Engineer: How does a small protein grip a surface that mixes greasy side chains, charged groups and an exposed strand edge? That is the problem posed by this site on an Mth938-like domain-containing protein from Pseudomonadota.

The target sequence is: MLLSPVRALAWQDAPPVDALTVAHLGDLFDLDVQPEFLLVGTGAALRQPPRAFVRELEGRGIGVEVMDSRAAARAWGVLRAEERWIVAALMPLV

The starting minibinder is: SPPRETLTFSAAEIRALLALVRALIRRAARRLADGGVVVIRFAPEASAADRKAVYGIIADLLLELPNRPGRQPEFRFEPPRPN

Predicted complex (target, then binder):
């Protein structure tokens, strides 16, 4: 699932956590203002994405917060209700 | 263009009728699952807590649905609220 201040949609071809790349996010960052950070939901359990994925986003000035997908969904809802300009990529619970 | 349905929620509807709000969102998502768009609008007086409830419903719904093309709609939030 891909989430932004403007939309929520299915994440087509979501990869396993250990294969996650920025290219898998498609146009998630195509926003008028750069997001503060990306929430990554890693599925039913917490797992770490590749270091290269995190470094690439941090190199763009976008922080990365990693949690299981249910926690990420809750955090996204809270942050968006506070009008924080953030995005999220949530892997399915299966 | 894909079919669209707009759901506009007042603070009173969210607070008093949360189960109905969830049912309306779920119904629209099923009707528009084949590439449709559900537009979500909040009345100007909706509080942060009201918006949180609706965002939570949408996130939970999308996590529960199959991650297949044509099985989930796109949700769009209007107007967006940049910081």
């Amino acid at each position: 699932m891909l989430l932004s201040p403007v939309r929520a949609l299915a994440w087509q071809d979501a990869p396993p956590v250990d294969a996650l790349t920025v290219a898998h996010l498609g146009d998630l960052f195509d926003l008028d203002v750069q997001p503060e950070f990306l929430l990554v939901g890693t599925g039913a359990a917490l797992r770490q994405p590749p270091r290269a994925f995190v470094r690439e986003l941090e190199g763009r000035g976008i922080g990365v917060e990693v949690m299981d997908s249910r926690a990420a969904a809750r955090a996204w809802g809270v942050l968006r209700a506070e009008e924080r300009w953030i995005v999220a990529a949530l892997m399915p619970l299966v | 263009s894909p079919p669209r349905e707009t759901l506009t929620f007042s603070a009173a509807e969210i607070r008093a009728l949360l189960a109905l709000v969830r049912a309306l969102i779920r119904r629209a998502a099923r009707r528009l699952a084949d590439g449709g768009v559900v537009v979500i609008r909040f009345a100007p007086e909706a509080s942060a807590a009201d918006r949180k409830a609706v965002y939570g419903i949408i996130a939970d719904l999308l996590l529960e649905l199959p991650n297949r093309p044509g099985r989930q709609p796109e949700f769009r939030f209007e107007p967006p609220r940049p910081n």

Analyst: It starts by laying its third helix against the target's helical face, while its third strand pairs with the backbone of target Val6 and Ala8. All structures and outcomes here are model predictions, not experimental results. Each trial mutates the incumbent, the best binder so far.

Engineer: What's the binding verdict on Arg27Ala?

Analyst: Indifferent: no real change is predicted, so the starting design stays. This position in the binder's second helix has no steady target contact as arginine or alanine, so the long, charged side chain seems dispensable.

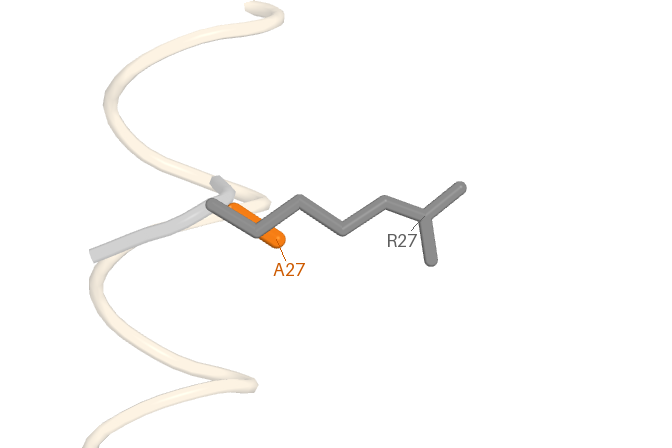
Arg27Ala, with the old side chain gray and the new one orange; target residues, blue in these close-ups, are too distant to appear. Throughout, dashed lines are the polar contacts of just the one model drawn; some don't hold up in repeat predictions, and the text doesn't count them.

Engineer: Can you tell me whether Arg22Lys damages the interface?

Analyst: No, it is predicted to benefit binding, and it becomes the incumbent. Neither residue at this second-helix position steadily touches the target. Elsewhere, binder Glu74 shifts from target Leu9 to Arg7, and binder Gln72 leaves target Ala10. The contacts don't explain how this charge-preserving swap helps.

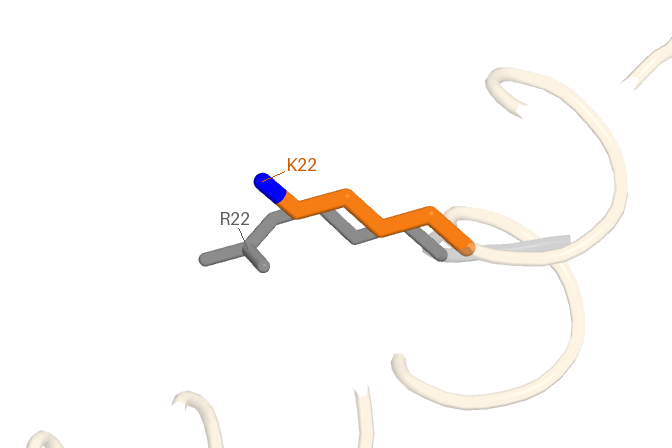
Arg22Lys, with no target residue near enough to draw.

Engineer: Judge the Tyr55Phe variant: does binding drop?

Analyst: Yes, predicted binding drops, and the incumbent stays. In the binder's third helix, Tyr55 packs against target Trp76, Arg80 and Ala81. Phenylalanine keeps the ring, yet the binder can no longer be placed reliably. That suggests the hydroxyl matters, perhaps as a polar partner for the arginine.

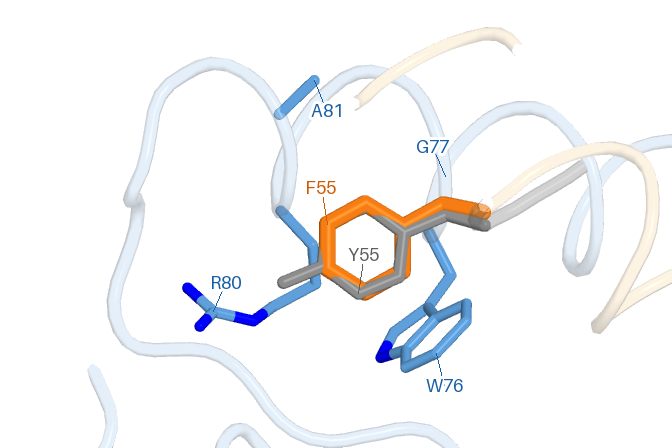
Tyr55Phe beside target Trp76, Gly77, Arg80 and Ala81.

Engineer: What's the verdict on Glu74Val?

Analyst: Unfavorable: weaker binding is expected, so it is dropped. Glu74, on the binder's third strand, rests against target Arg7, whereas valine only grazes Arg7, Ala8 and Leu9. Binder Pro80 and Arg81 also lose contacts, though Gln72 and Phe75 gain some. Valine generally suits strands, but probably lacks the reach and charge to engage this arginine.

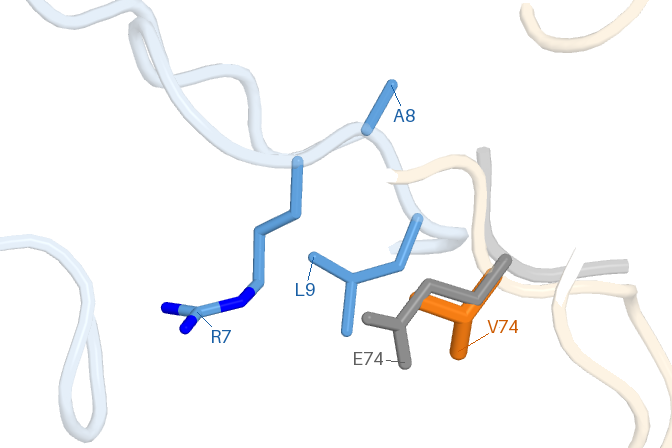
Glu74Val beside target Arg7, Ala8 and Leu9.

Engineer: Does Phe77Leu damage the interface?

Analyst: Yes, binding likely suffers in the model, and we keep Phe77. On the same binder strand, it forms a backbone hydrogen bond with target Val6 and packs against Val6, Arg7, Ala8 and Trp76. Leucine preserves the bond but loses Arg7 and Ala8. The broad ring seems better able to span the target's strand and helix.

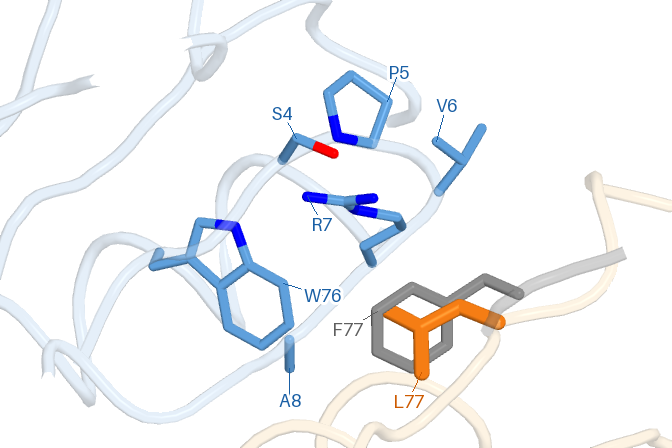
Phe77Leu among target residues including Val6, Arg7, Ala8 and Trp76.

Engineer: Judge Tyr55Thr: does binding drop?

Analyst: Yes, the predicted drop is large, and tyrosine stays. No dependable binding arrangement emerges. Threonine has a hydroxyl, but on a short, branched side chain that presumably cannot replace the ring's packing against target Trp76, Arg80 and Ala81.

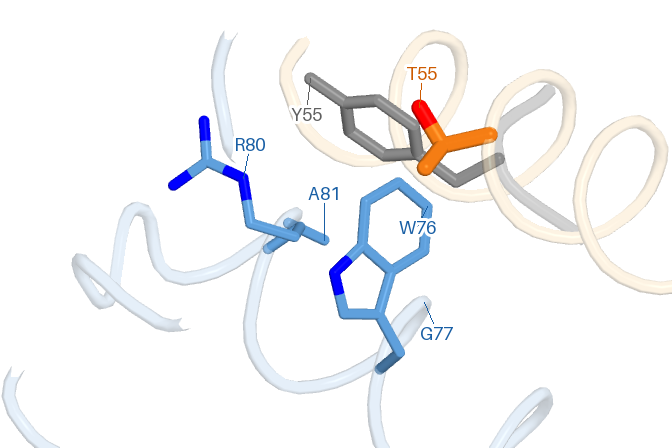
Tyr55Thr beside target Trp76, Gly77, Arg80 and Ala81.

Engineer: What's the verdict on Asn67Tyr?

Analyst: Unfavorable: computed binding weakens, so the incumbent stands. Asn67, in the binder's third helix, hydrogen-bonds to the backbone of target Trp11. Tyrosine instead packs against and hydrogen-bonds to target Gln12, while binder Glu74 picks up target Leu9. These new contacts apparently don't make up for losing the compact amide.

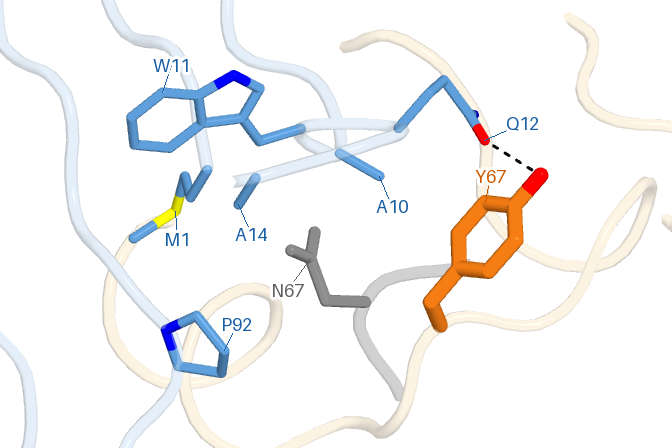
Asn67Tyr near target residues including Ala10, Trp11 and Gln12.

Engineer: Can you tell me whether Pro66Leu damages the interface?

Analyst: No, it is predicted to benefit binding greatly, and it becomes the incumbent. Pro66, in the binder's third helix, has no steady target contact. Leucine packs against target Met1, Leu90 and Leu93 and forms a backbone hydrogen bond with Leu93. It plausibly fills a greasy patch, and unlike proline it has a backbone NH to donate.

The rest of the helix adjusts too. Binder Ile58 and Leu62 gain target Trp76, and Leu62 also reaches Leu3, while binder Arg51, Lys52 and Ala59 give up contacts with the target's helix.

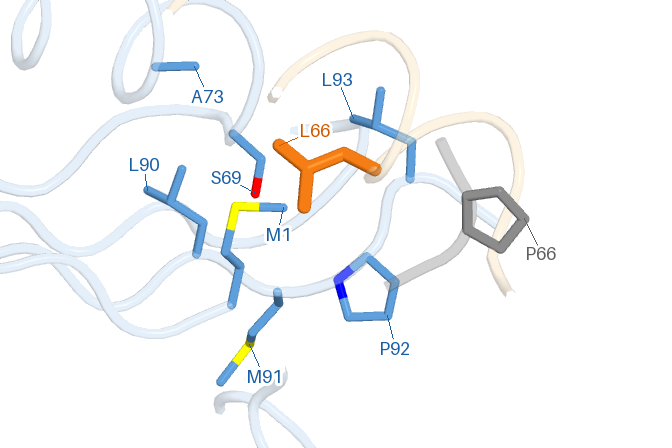
Pro66Leu near target Met1, Leu90 and Leu93, with the old binder laid onto the new pose.

Engineer: Judge Arg81Leu: does binding drop?

Analyst: No, predicted binding holds steady, and the incumbent is unchanged. Arg81, in the binder's tail loop, leans on target Trp85, while leucine finds no lasting partner. Binder Pro80 leaves target Val6, and binder Asp60 gains a salt bridge with target Arg74. Either the tail contacts matter little or the changes offset each other.

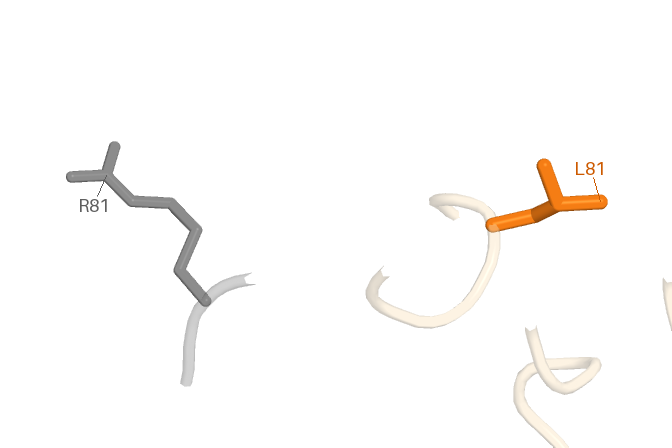
Arg81Leu, with the old binder laid onto the new pose and no target residue near enough to draw.

Engineer: What's the verdict on Leu62Met?

Analyst: Indifferent: modelled binding is about the same, so leucine stays. From the binder's third helix, Leu62 packs against target Met1, Leu3 and Trp76. Methionine keeps Met1 and Leu3 but not Trp76, and binder Glu74 slips off target Arg7. A similarly sized hydrophobic side chain appears sufficient.

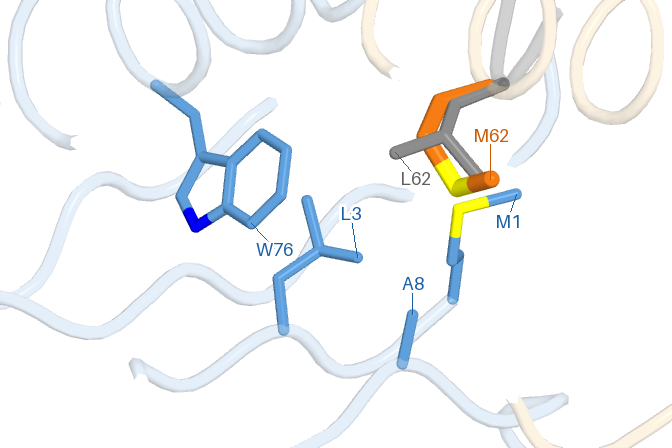
Leu62Met among target Met1, Leu3, Ala8 and Trp76.

Engineer: Does Leu62Ser damage the interface?

Analyst: Yes, binding is expected to suffer, and it is not kept. Serine touches only target Met1, and binder Leu66 loses its backbone bond to target Leu93. Since methionine manages without Trp76, the likelier problem is a small polar group leaving the greasy surface around target Leu3 uncovered.

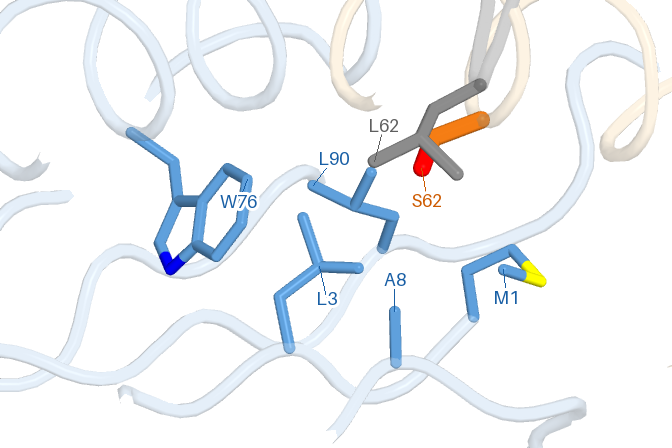
Leu62Ser among target Met1, Leu3, Ala8, Trp76 and Leu90.

Engineer: Judge Glu74His: does binding drop?

Analyst: Yes, it drops in the prediction, so glutamate stays. In this incumbent, Glu74 both packs against target Arg7 and forms a salt bridge with it. Histidine packs against Arg7 and Leu9 but makes no salt bridge. Together with valine, this suggests that negative charge is worth more here than extra packing.

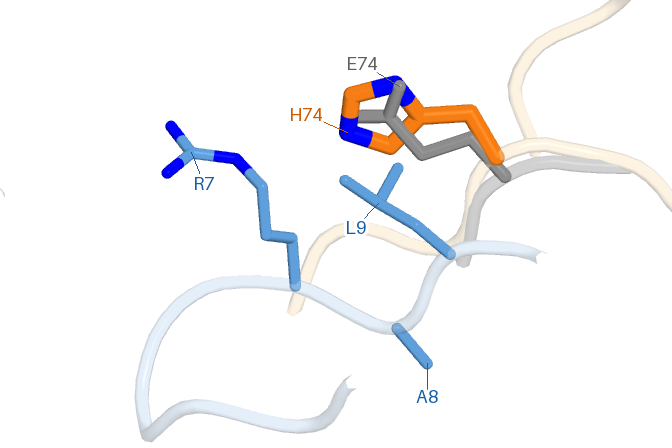
Glu74His beside target Arg7, Ala8 and Leu9.

Engineer: What's the verdict on Tyr55Asn?

Analyst: Unfavorable: much weaker binding is predicted, and the incumbent stands. The binder's placement becomes too uncertain to describe new contacts. Asparagine can hydrogen-bond, but is probably too small to cover target Trp76, Arg80 and Ala81 as tyrosine does.

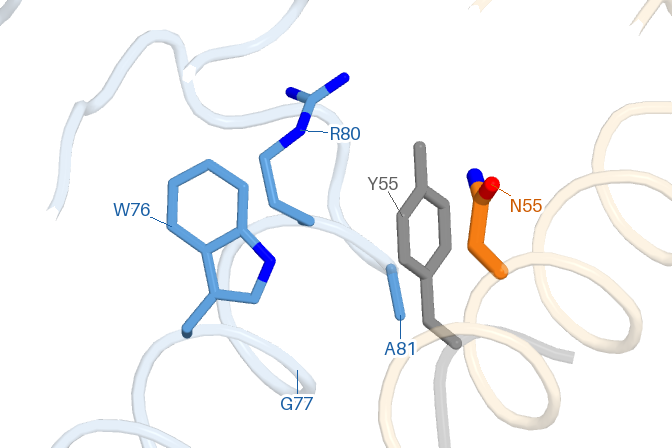
Tyr55Asn beside target Trp76, Gly77, Arg80 and Ala81.

Engineer: Can you tell me whether Tyr55His damages the interface?

Analyst: Yes, predicted binding suffers badly, so tyrosine remains. Again there is no trustworthy placement. Histidine is both aromatic and polar, but shorter and less hydrophobic. Taken together, the substitutions suggest that this patch around target Trp76 and Arg80 favors a full-sized ring with a hydroxyl at its tip.

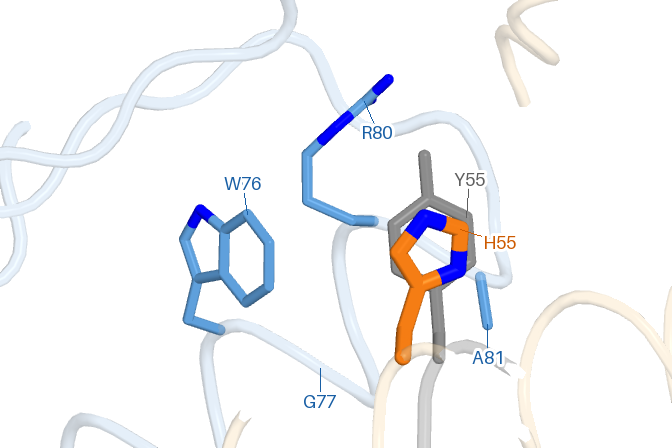
Tyr55His near target Trp76, Gly77, Arg80 and Ala81, with the variant laid onto the earlier design's pose.

Engineer: Judge Arg81Asn: does binding drop?

Analyst: No, it holds steady in the model, and the incumbent is retained. The binder's tail residue trades target Trp85 for Glu83, while binder Arg51 loses its salt bridge to that glutamate. With leucine also tolerated, this position seems undemanding.

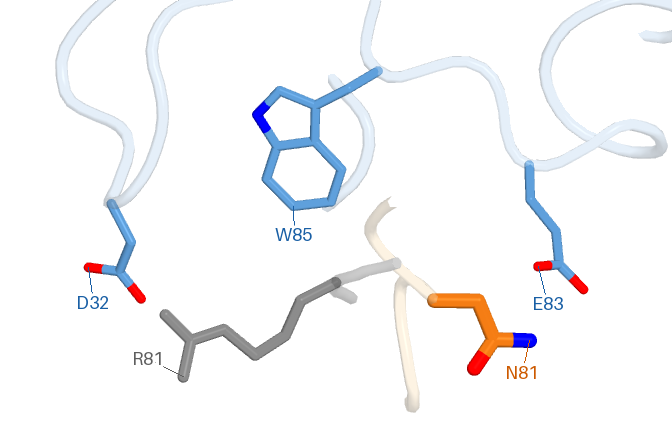
Arg81Asn near target Asp32, Glu83 and Trp85.

Engineer: What's the verdict on Leu17Ser?

Analyst: Favorable: much stronger binding is predicted, and it becomes the incumbent. This binder loop position has no steady target contact before or after, and binder Leu66 actually loses its backbone bond to target Leu93. The contacts don't explain the gain. An effect on the binder's own fold is possible, but that is conjecture.

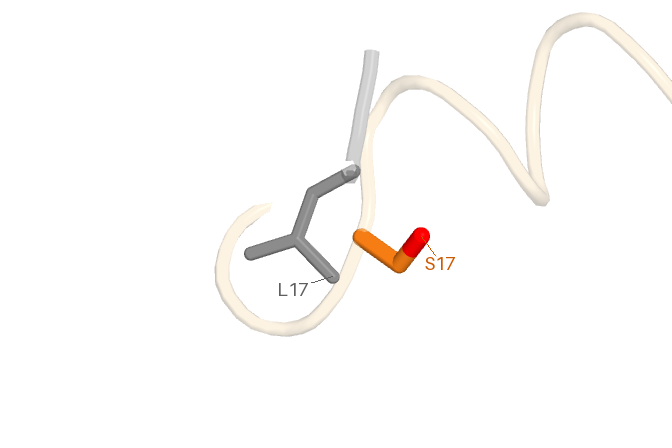
Leu17Ser, with no target residue near enough to draw.

Engineer: Does Leu66Ala damage the interface?

Analyst: Yes, binding is predicted to suffer, and leucine stays. Leu66 packs against target Met1, Leu90 and Leu93, whereas alanine merely brushes Met1, Leu90 and Pro92. Binder Leu63 shifts toward target Ser69 and Leu93, and binder Tyr55 loses a hydrogen bond that the incumbent makes to target Arg80. Alanine suits helices and has a backbone NH, so leucine's advantage probably owes much to its hydrophobic bulk.

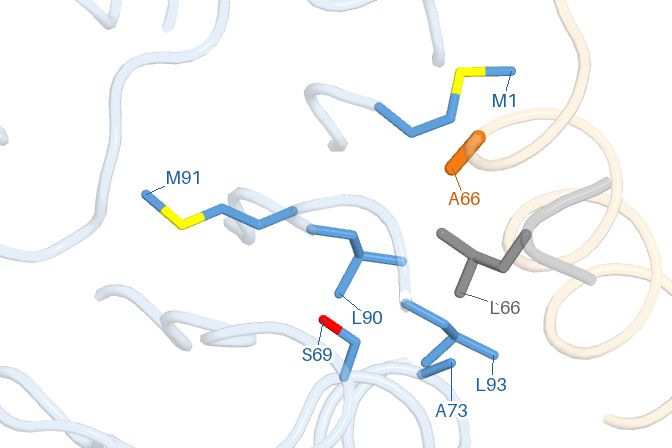
Leu66Ala near target residues including Met1, Leu90 and Leu93.

Engineer: Which design comes out best overall?

Analyst: The one carrying Arg22Lys, Pro66Leu and Leu17Ser. Its predicted binding is far better than the starting design's, and its interface is modelled with confidence.

Its sequence is: SPPRETLTFSAAEIRASLALVKALIRRAARRLADGGVVVIRFAPEASAADRKAVYGIIADLLLELLNRPGRQPEFRFEPPRPN

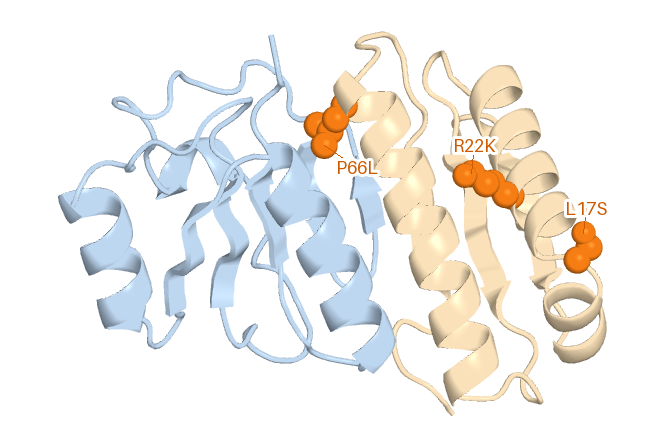
The final complex, with the target pale blue, the binder pale orange and the side chains that differ from the start as orange spheres.

Engineer: So what does this target want from a binder?

Analyst: The predictions favor a helix and a strand working together. On the binder's helix, they favor tyrosine at 55, covering target Trp76, Arg80 and Ala81 and hydrogen-bonding to Arg80. They favor leucine or methionine at 62 against target Met1 and Leu3, and leucine at 66 against Met1, Leu90 and Leu93. At 67, asparagine is preferred to tyrosine; in the final design it hydrogen-bonds to target Arg70.

On the binder's strand, Phe75 and Phe77 pair with the backbone of target Ala8 and Val6. The predictions favor an aromatic ring at 77 and glutamate at 74, facing target Arg7. Binder positions 27 and 81 tolerate the changes tried, while Lys22 and Ser17 are favored without steadily touching the target.

The changes to avoid, on these predictions, are replacing Tyr55, shrinking the hydrophobic side chains at 62, 66 or 77, putting proline at 66, and removing the negative charge at 74.